Interviewer: The target is an IPExxxVDY family protein from Cytophagales.

Target sequence: MKKSRLTTQYPTDFELIGIVSSAKEYQLAWHLNQLNEFHLVKDEDVKIDFAENRQIRVSVLMEETEFRKVYLLKNKLVATNIQTNQFLVQELQQFDFLLKLSSQTDENWANELLLKVKTIPVIDYCLTIDVSKIKMKDNLVF

Starting minibinder: MSEDKRQLMRIMELADLFDETGDEKYLREMERILEEMERDGDTSPLVLAYARWVVEENEKEFIRRRLQ

This is the structural model for those sequences.
């Protein structure tokens, strides 16, 4: 049975896992891929426009299928031409990475996946995030 | 297991050794394996792209460490 929340402007029918880890992005993605739940591949960085004509890049690893979408996102952005400490989601600045999950058929996917993700040795801490409580989530709509 | 995936696994092992030790020899071996993969017409494009990404990140780190 599928459950989804209808929105009029920003589809937010996705789940999040927040990850605290000092691992490099490719190391984390490698370990995630070894869980055999998905196979993340590096894709083009997502460009996000900020006010005052500033643009930043978010590194994206993803898998997209007809039924599932998985994105691994760095939450701390590369600040080559702006002030430091820019985050993809400011309210979630304690997390180094966000795992964004969408499923057409499995509304409890994040909680099930979390059980496997927390076994990954390079992860210090991870948990599912209640997306309904995040106010500034426009950067996750893509 | 296919040869290209075995080569990528070896690159990942070398990347861990490089991160752990800082010894340049591990980076140079990663680069050598990547060159083999690039020359091999049988290497999957996705496996090659991942391998290239890992090597490039470690090359950036090597340069960064030397500039400090």
């Amino acid at each position: 049975m599928k459950k989804s929340r209808l929105t009029t402007q920003y589809p937010t029918d996705f789940e999040l896992i927040g990850i605290v880890s000092s691992a490099k992005e490719y190391q984390l993605a490698w370990h995630l891929n070894q869980l055999n739940e998905f196979h993340l591949v590096k894709d083009e960085d997502v460009k996000i426009d900020f006010a005052e004509n500033r643009q930043i890049r978010v590194s994206v690893l993803m898998e997209e299928t007809e039924f599932r979408k998985v994105y691994l996102l760095k939450n701390k952005l590369v600040a080559t031409n702006i002030q430091t400490n820019q985050f993809l989601v400011q309210e979630l600045q304690q997390f180094d990475f966000l795992l964004k999950l969408s499923s057409q058929t499995d509304e409890n996917w994040a909680n099930e996946l979390l059980l496997k993700v927390k076994t990954i040795p390079v992860i210090d801490y991870c948990l599912t995030i209640d997306v309904s409580k995040i106010k500034m989530k426009d950067n996750l709509v893509f | 297991m296919s040869e290209d995936k075995r080569q990528l696994m070896r690159i990942m092992e070398l990347a861990d050794l490089f991160d752990e030790t800082g010894d340049e020899k591990y980076l140079r071996e990663m680069e050598r394996i990547l060159e083999e993969m690039e020359r091999d017409g049988d290497t999957s494009p996705l496996v090659l792209a991942y391998a290239r990404w890992v090597v490039e990140e470690n090359e950036k780190e090597f340069i960064r460490r030397r500039l400090q």

Designer: Every structure here, and every verdict on whether a swap strengthens, weakens or maintains binding, is computed rather than measured.

Interviewer: What happens with M9I, Y50E, E57A and E61D in the binder?

Designer: M9 rests on target W30, and Y50 hydrogen-bonds to the backbone of target Y26 and W30. E57 lies against target Y26, while E61 grazes target K24. The mutant is predicted to be very harmful, and no reliable binding arrangement emerges. Trading Y50's ring for a short, charged side chain may contribute, though the swaps cannot be separated.

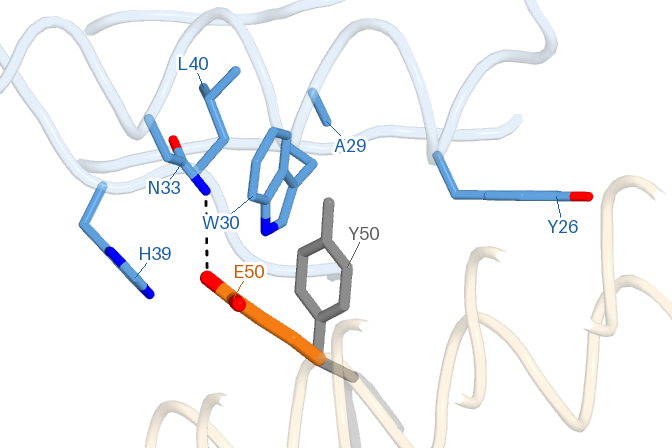
Y50E beside target Y26, W30 and N33, with the old side chain gray, the new one orange and target residues blue. Dashes in these pictures mark polar contacts in a single prediction; the text follows the consensus of the predictions, so the two can differ.

Interviewer: And M9Y, M12N, D16S and Y50V?

Designer: Besides M9 and Y50, this changes M12, which touches target Y26 and W30, and D16, which hydrogen-bonds to target Q27. Together they are predicted to be strongly harmful, leaving the binder's placement uncertain. Shorter side chains at 12 and 50 may cover the target's rings poorly.

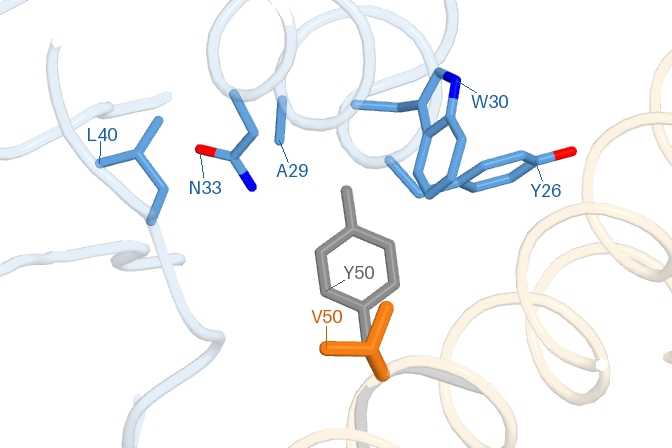
Y50V, overlaid on the parent's pose, near target Y26, W30 and N33.

Interviewer: What about D16N, D19M, Y50M and E61L?

Designer: D16 and Y50 make those hydrogen bonds, D19 brushes target K24 and Q27, and E61 just reaches target K24. I get a very harmful prediction for this set, with no dependable pose. Methionine lacks tyrosine's hydroxyl, and removing acids near target K24 could also matter.

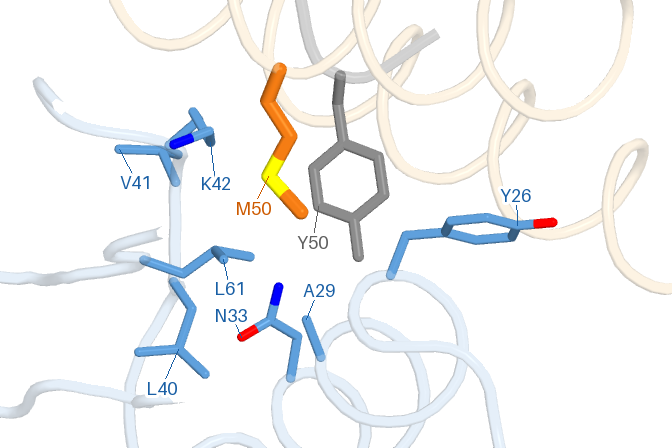
Y50M among target Y26, A29, N33 and L40.

Interviewer: How does M9A, M12L, W53Y and E57D fare?

Designer: The helix 1 methionines cover target W30, with M12 also on target Y26. In helix 3, W53 meets target E25, Y26, K42 and L61, and E57 meets target Y26. The combination is predicted to be harmful.

A9 and L12 keep their partners. Y53 hydrogen-bonds to target E25 and touches target Y26 and K42, D57 adds a salt bridge to target K24, and Y50 gains contact with target Y26 and L61. These contacts don't readily explain the decline.

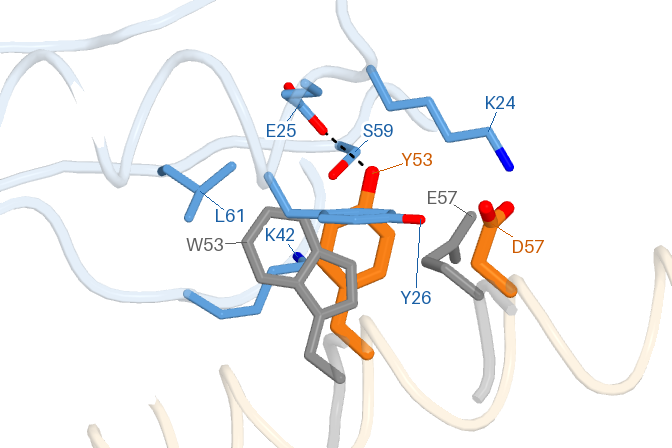
W53Y and E57D with target K24, E25, Y26 and K42.

Interviewer: What does V54I do alone?

Designer: V54, in helix 3, sits against target Y26. The swap is predicted to be severely harmful, and the complex becomes uncertain. Isoleucine is only slightly bigger, which suggests a tight space.

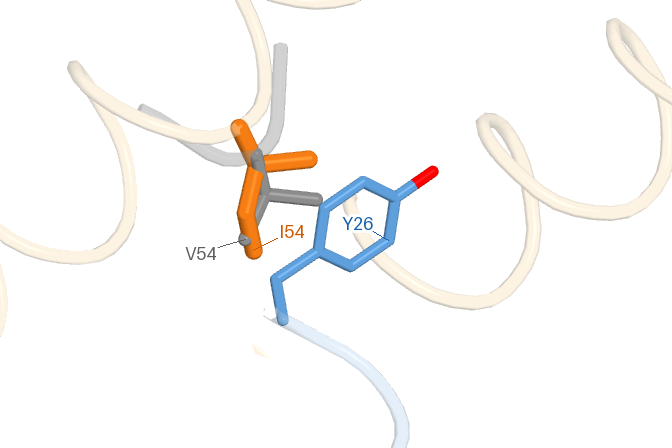
V54I beside target Y26.

Interviewer: And V54L?

Designer: It replaces the same valine against target Y26, and it too is predicted to be very harmful, without a trustworthy pose. Leucine branches differently from isoleucine, so their shared extra bulk is the likelier problem.

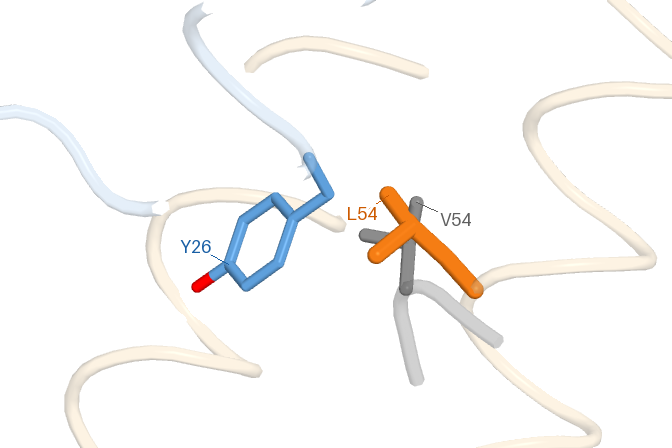
V54L beside target Y26.

Interviewer: What about M12F?

Designer: M12 reaches from helix 1 to target Y26 and W30. Phenylalanine is predicted to be very helpful, and this mutant becomes the parent sequence.

F12 touches both rings and target Q27. Binder K5 now meets target W30, and binder L46 meets target W30 and H39. Meanwhile, binder A15 loses its packing against target Y26, and Y50 gives up its original backbone hydrogen bonds. A flat, rigid ring probably suits this aromatic patch and lets the binder settle differently.

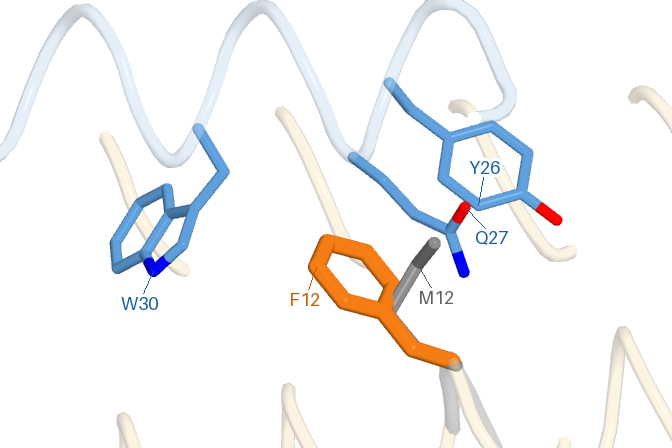
M12F near target Y26, Q27 and W30, with the old binder overlaid on the new pose.

Interviewer: What does V47E do to that parent?

Designer: V47, in helix 3, leans on target W30. The swap is predicted to be harmful. E47 still touches that ring, but sheltering a charge from water there is probably costly.

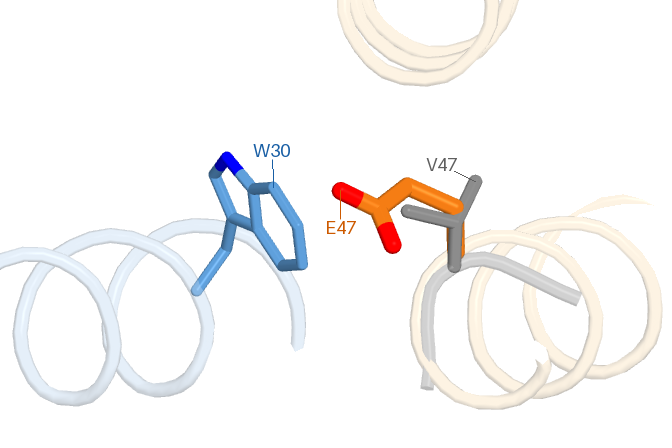
V47E beside target W30.

Interviewer: And M9Y, M30I, W53L and E56R?

Designer: M9 touches target W30, and W53 spans target E25, Y26, K42 and L61. Binder M30, in helix 2, and E56, in helix 3, have no lasting target contact. This set is predicted to be helpful, so all four swaps join F12 in the parent sequence.

Y9 both packs against target W30 and hydrogen-bonds to it. L53 keeps target Y26 and K42, while I30 and R56 stay off the interface. Relative to the previous parent, binder E57 gains packing and N58 a hydrogen bond, both with target Y26. Tyrosine's ring and hydroxyl may help, or leucine may let helix 3 sit closer, but neither effect is isolated.

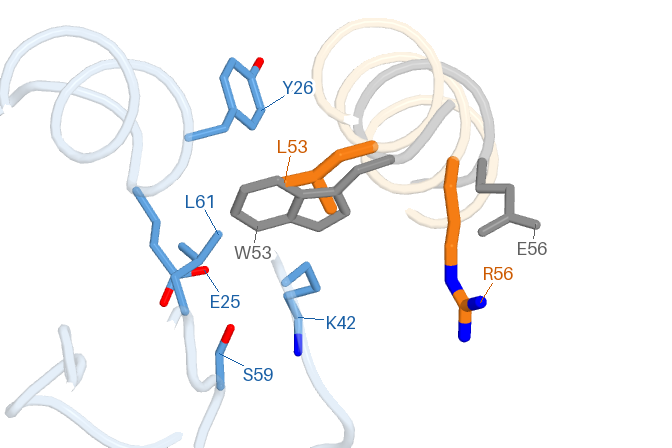
W53L and E56R with target E25, Y26, K42 and L61.

Interviewer: How about A15I?

Designer: A15, in helix 1, only skims target Y26. Isoleucine is predicted to be highly harmful, with no convincing placement. There may be no room for a branched side chain there.

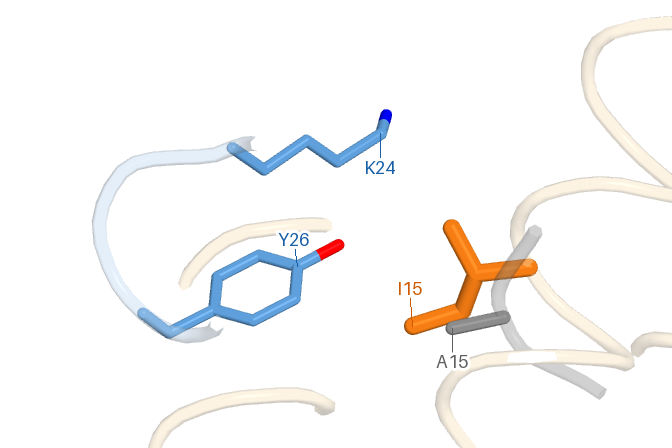
A15I near target K24 and Y26.

Interviewer: What of L8F, F12E, L46F and V54R?

Designer: L8, F12 and L46 all contact target W30, while F12 and V54 contact target Y26. The predicted effect is very harmful, and the new contacts cannot be trusted. Charges at 12 and 54 plausibly disrupt the nonpolar packing, and the added rings could crowd it.

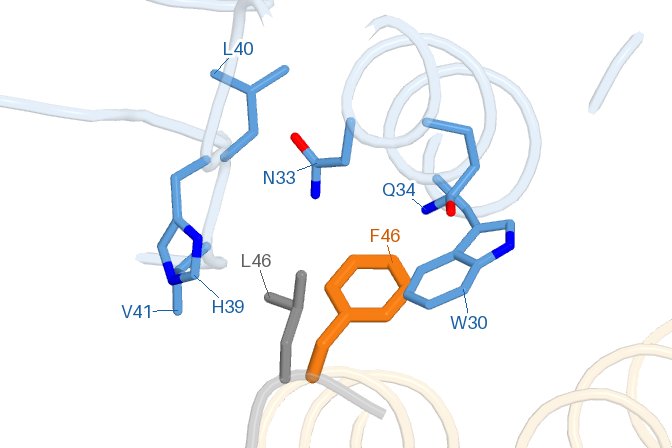
L46F, overlaid on the parent's pose, near target W30, N33 and H39.

Interviewer: And F12M, R39A, G41P and I63A?

Designer: F12 covers target Y26, Q27 and W30, whereas binder R39, G41 and I63 make no persistent contact. The mutant is predicted to be harmless, about level with the parent sequence, which stays.

M12 retains only target W30, and Y50 loses its packing against target Y26. The contacts don't explain that tolerance. Perhaps F12 matters less in this newer background, or the other swaps compensate.

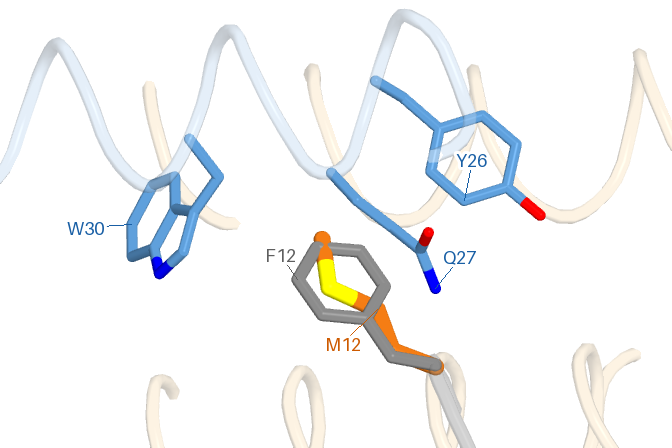
F12M with target Y26, Q27 and W30.

Interviewer: What happens with Y9E, F12V, D16P and L46F?

Designer: Y9, F12 and L46 surround target W30, and D16 hydrogen-bonds to target Q27. These swaps are predicted to be strongly harmful, with no clear bound arrangement. Losing the rings at 9 and 12 could uncover the tryptophan, and proline may distort helix 1.

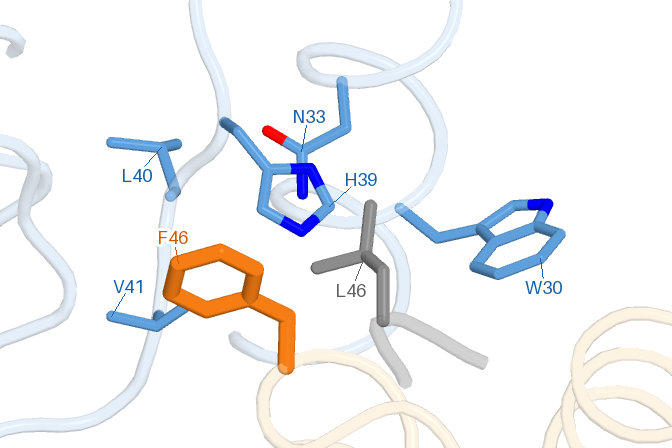
L46F beside target W30, N33 and H39.

Interviewer: And Y9I, D16Y, Y50L and N58V?

Designer: Y9, D16 and N58 hydrogen-bond to target W30, Q27 and Y26, respectively. Y50 now nestles among target Y26, A29, W30 and L40, hydrogen-bonding to target N33 and the L40 backbone. Replacing them is predicted to be very harmful. No reliable pose remains, possibly because the nonpolar side chains at 9, 50 and 58 cannot supply those bonds.

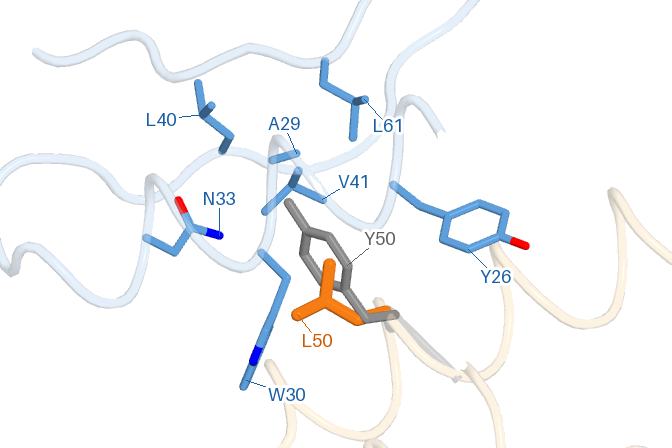
Y50L, overlaid on the parent's pose, among target Y26, W30, N33 and L40.

Interviewer: How about K5E, D19S, D42G and V47A?

Designer: K5 touches target W30 and hydrogen-bonds to target Q34. D19 forms a salt bridge with target K24, V47 meets target W30, and binder D42 sits in a loop without a regular partner. The set is predicted to be harmless, with no real gain, so it isn't carried forward.

E5 and A47 still touch target W30, S19 hydrogen-bonds to target K24, and Y50 picks up target L61. Preserved packing and a substitute polar contact may be enough.

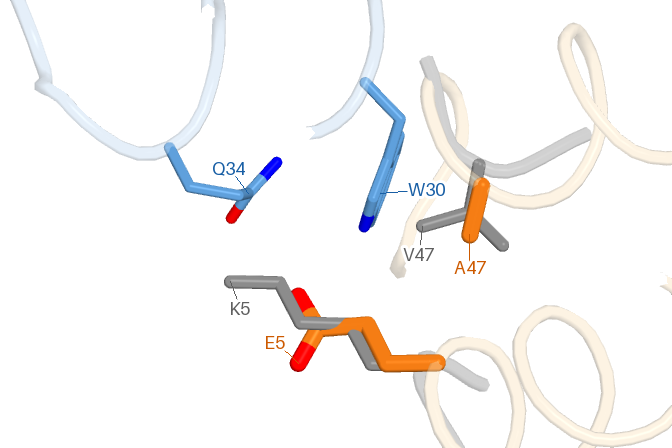
K5E and V47A with target W30 and Q34.

Interviewer: What about L8F, F12L, V47S and V54T?

Designer: L8, F12 and V47 lie against target W30, and F12 and V54 against target Y26. This mutant is predicted to be severely harmful, and its placement is unresolved. Hydroxyls at 47 and 54 may suit these nonpolar contacts poorly, though reshaping 8 and 12 could matter too.

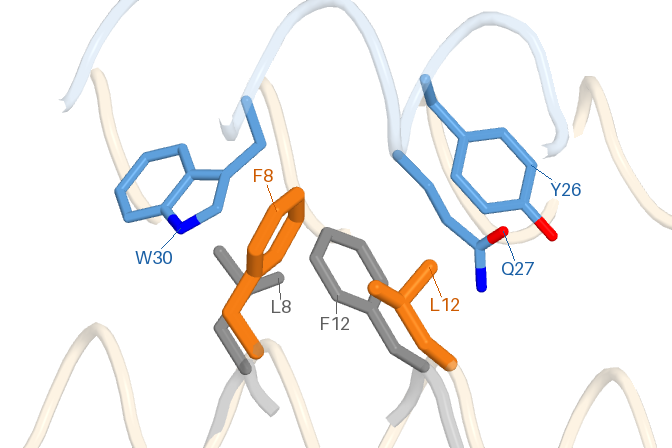
F12L and L8F, overlaid on the parent's pose, near target Y26, Q27 and W30.

Interviewer: Which design comes out best?

Designer: The one carrying M9Y, M12F, M30I, W53L and E56R. It is predicted to be far better than the start, with a confidently modelled interface.

Final sequence: MSEDKRQLYRIFELADLFDETGDEKYLREIERILEEMERDGDTSPLVLAYARLVVRENEKEFIRRRLQ

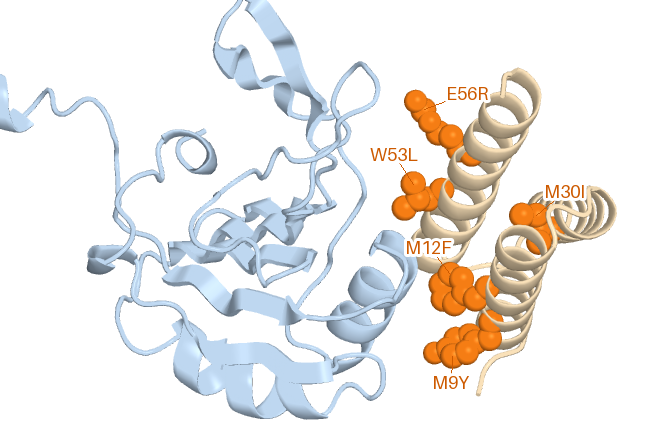
The whole final complex, with the target pale blue, the binder pale orange and side chains that differ from the start as orange spheres.

Interviewer: So what does this target want from a binder?

Designer: The predictions favor helices 1 and 3 fitting closely around target Y26 and W30. On the binder, that means aromatic rings at 9 and 12, although methionine at 12 is tolerated in one combination, and nonpolar side chains at 8, 46, 47 and 53. They favor keeping Y50 for packing and hydrogen bonds, and D16 and N58 as polar partners, though these positions only change alongside others. Positions 5 and 19 look more forgiving.

Keep alanine at 15 and valine at 54, where extra bulk is predicted to be very harmful, and avoid a negative charge at 47.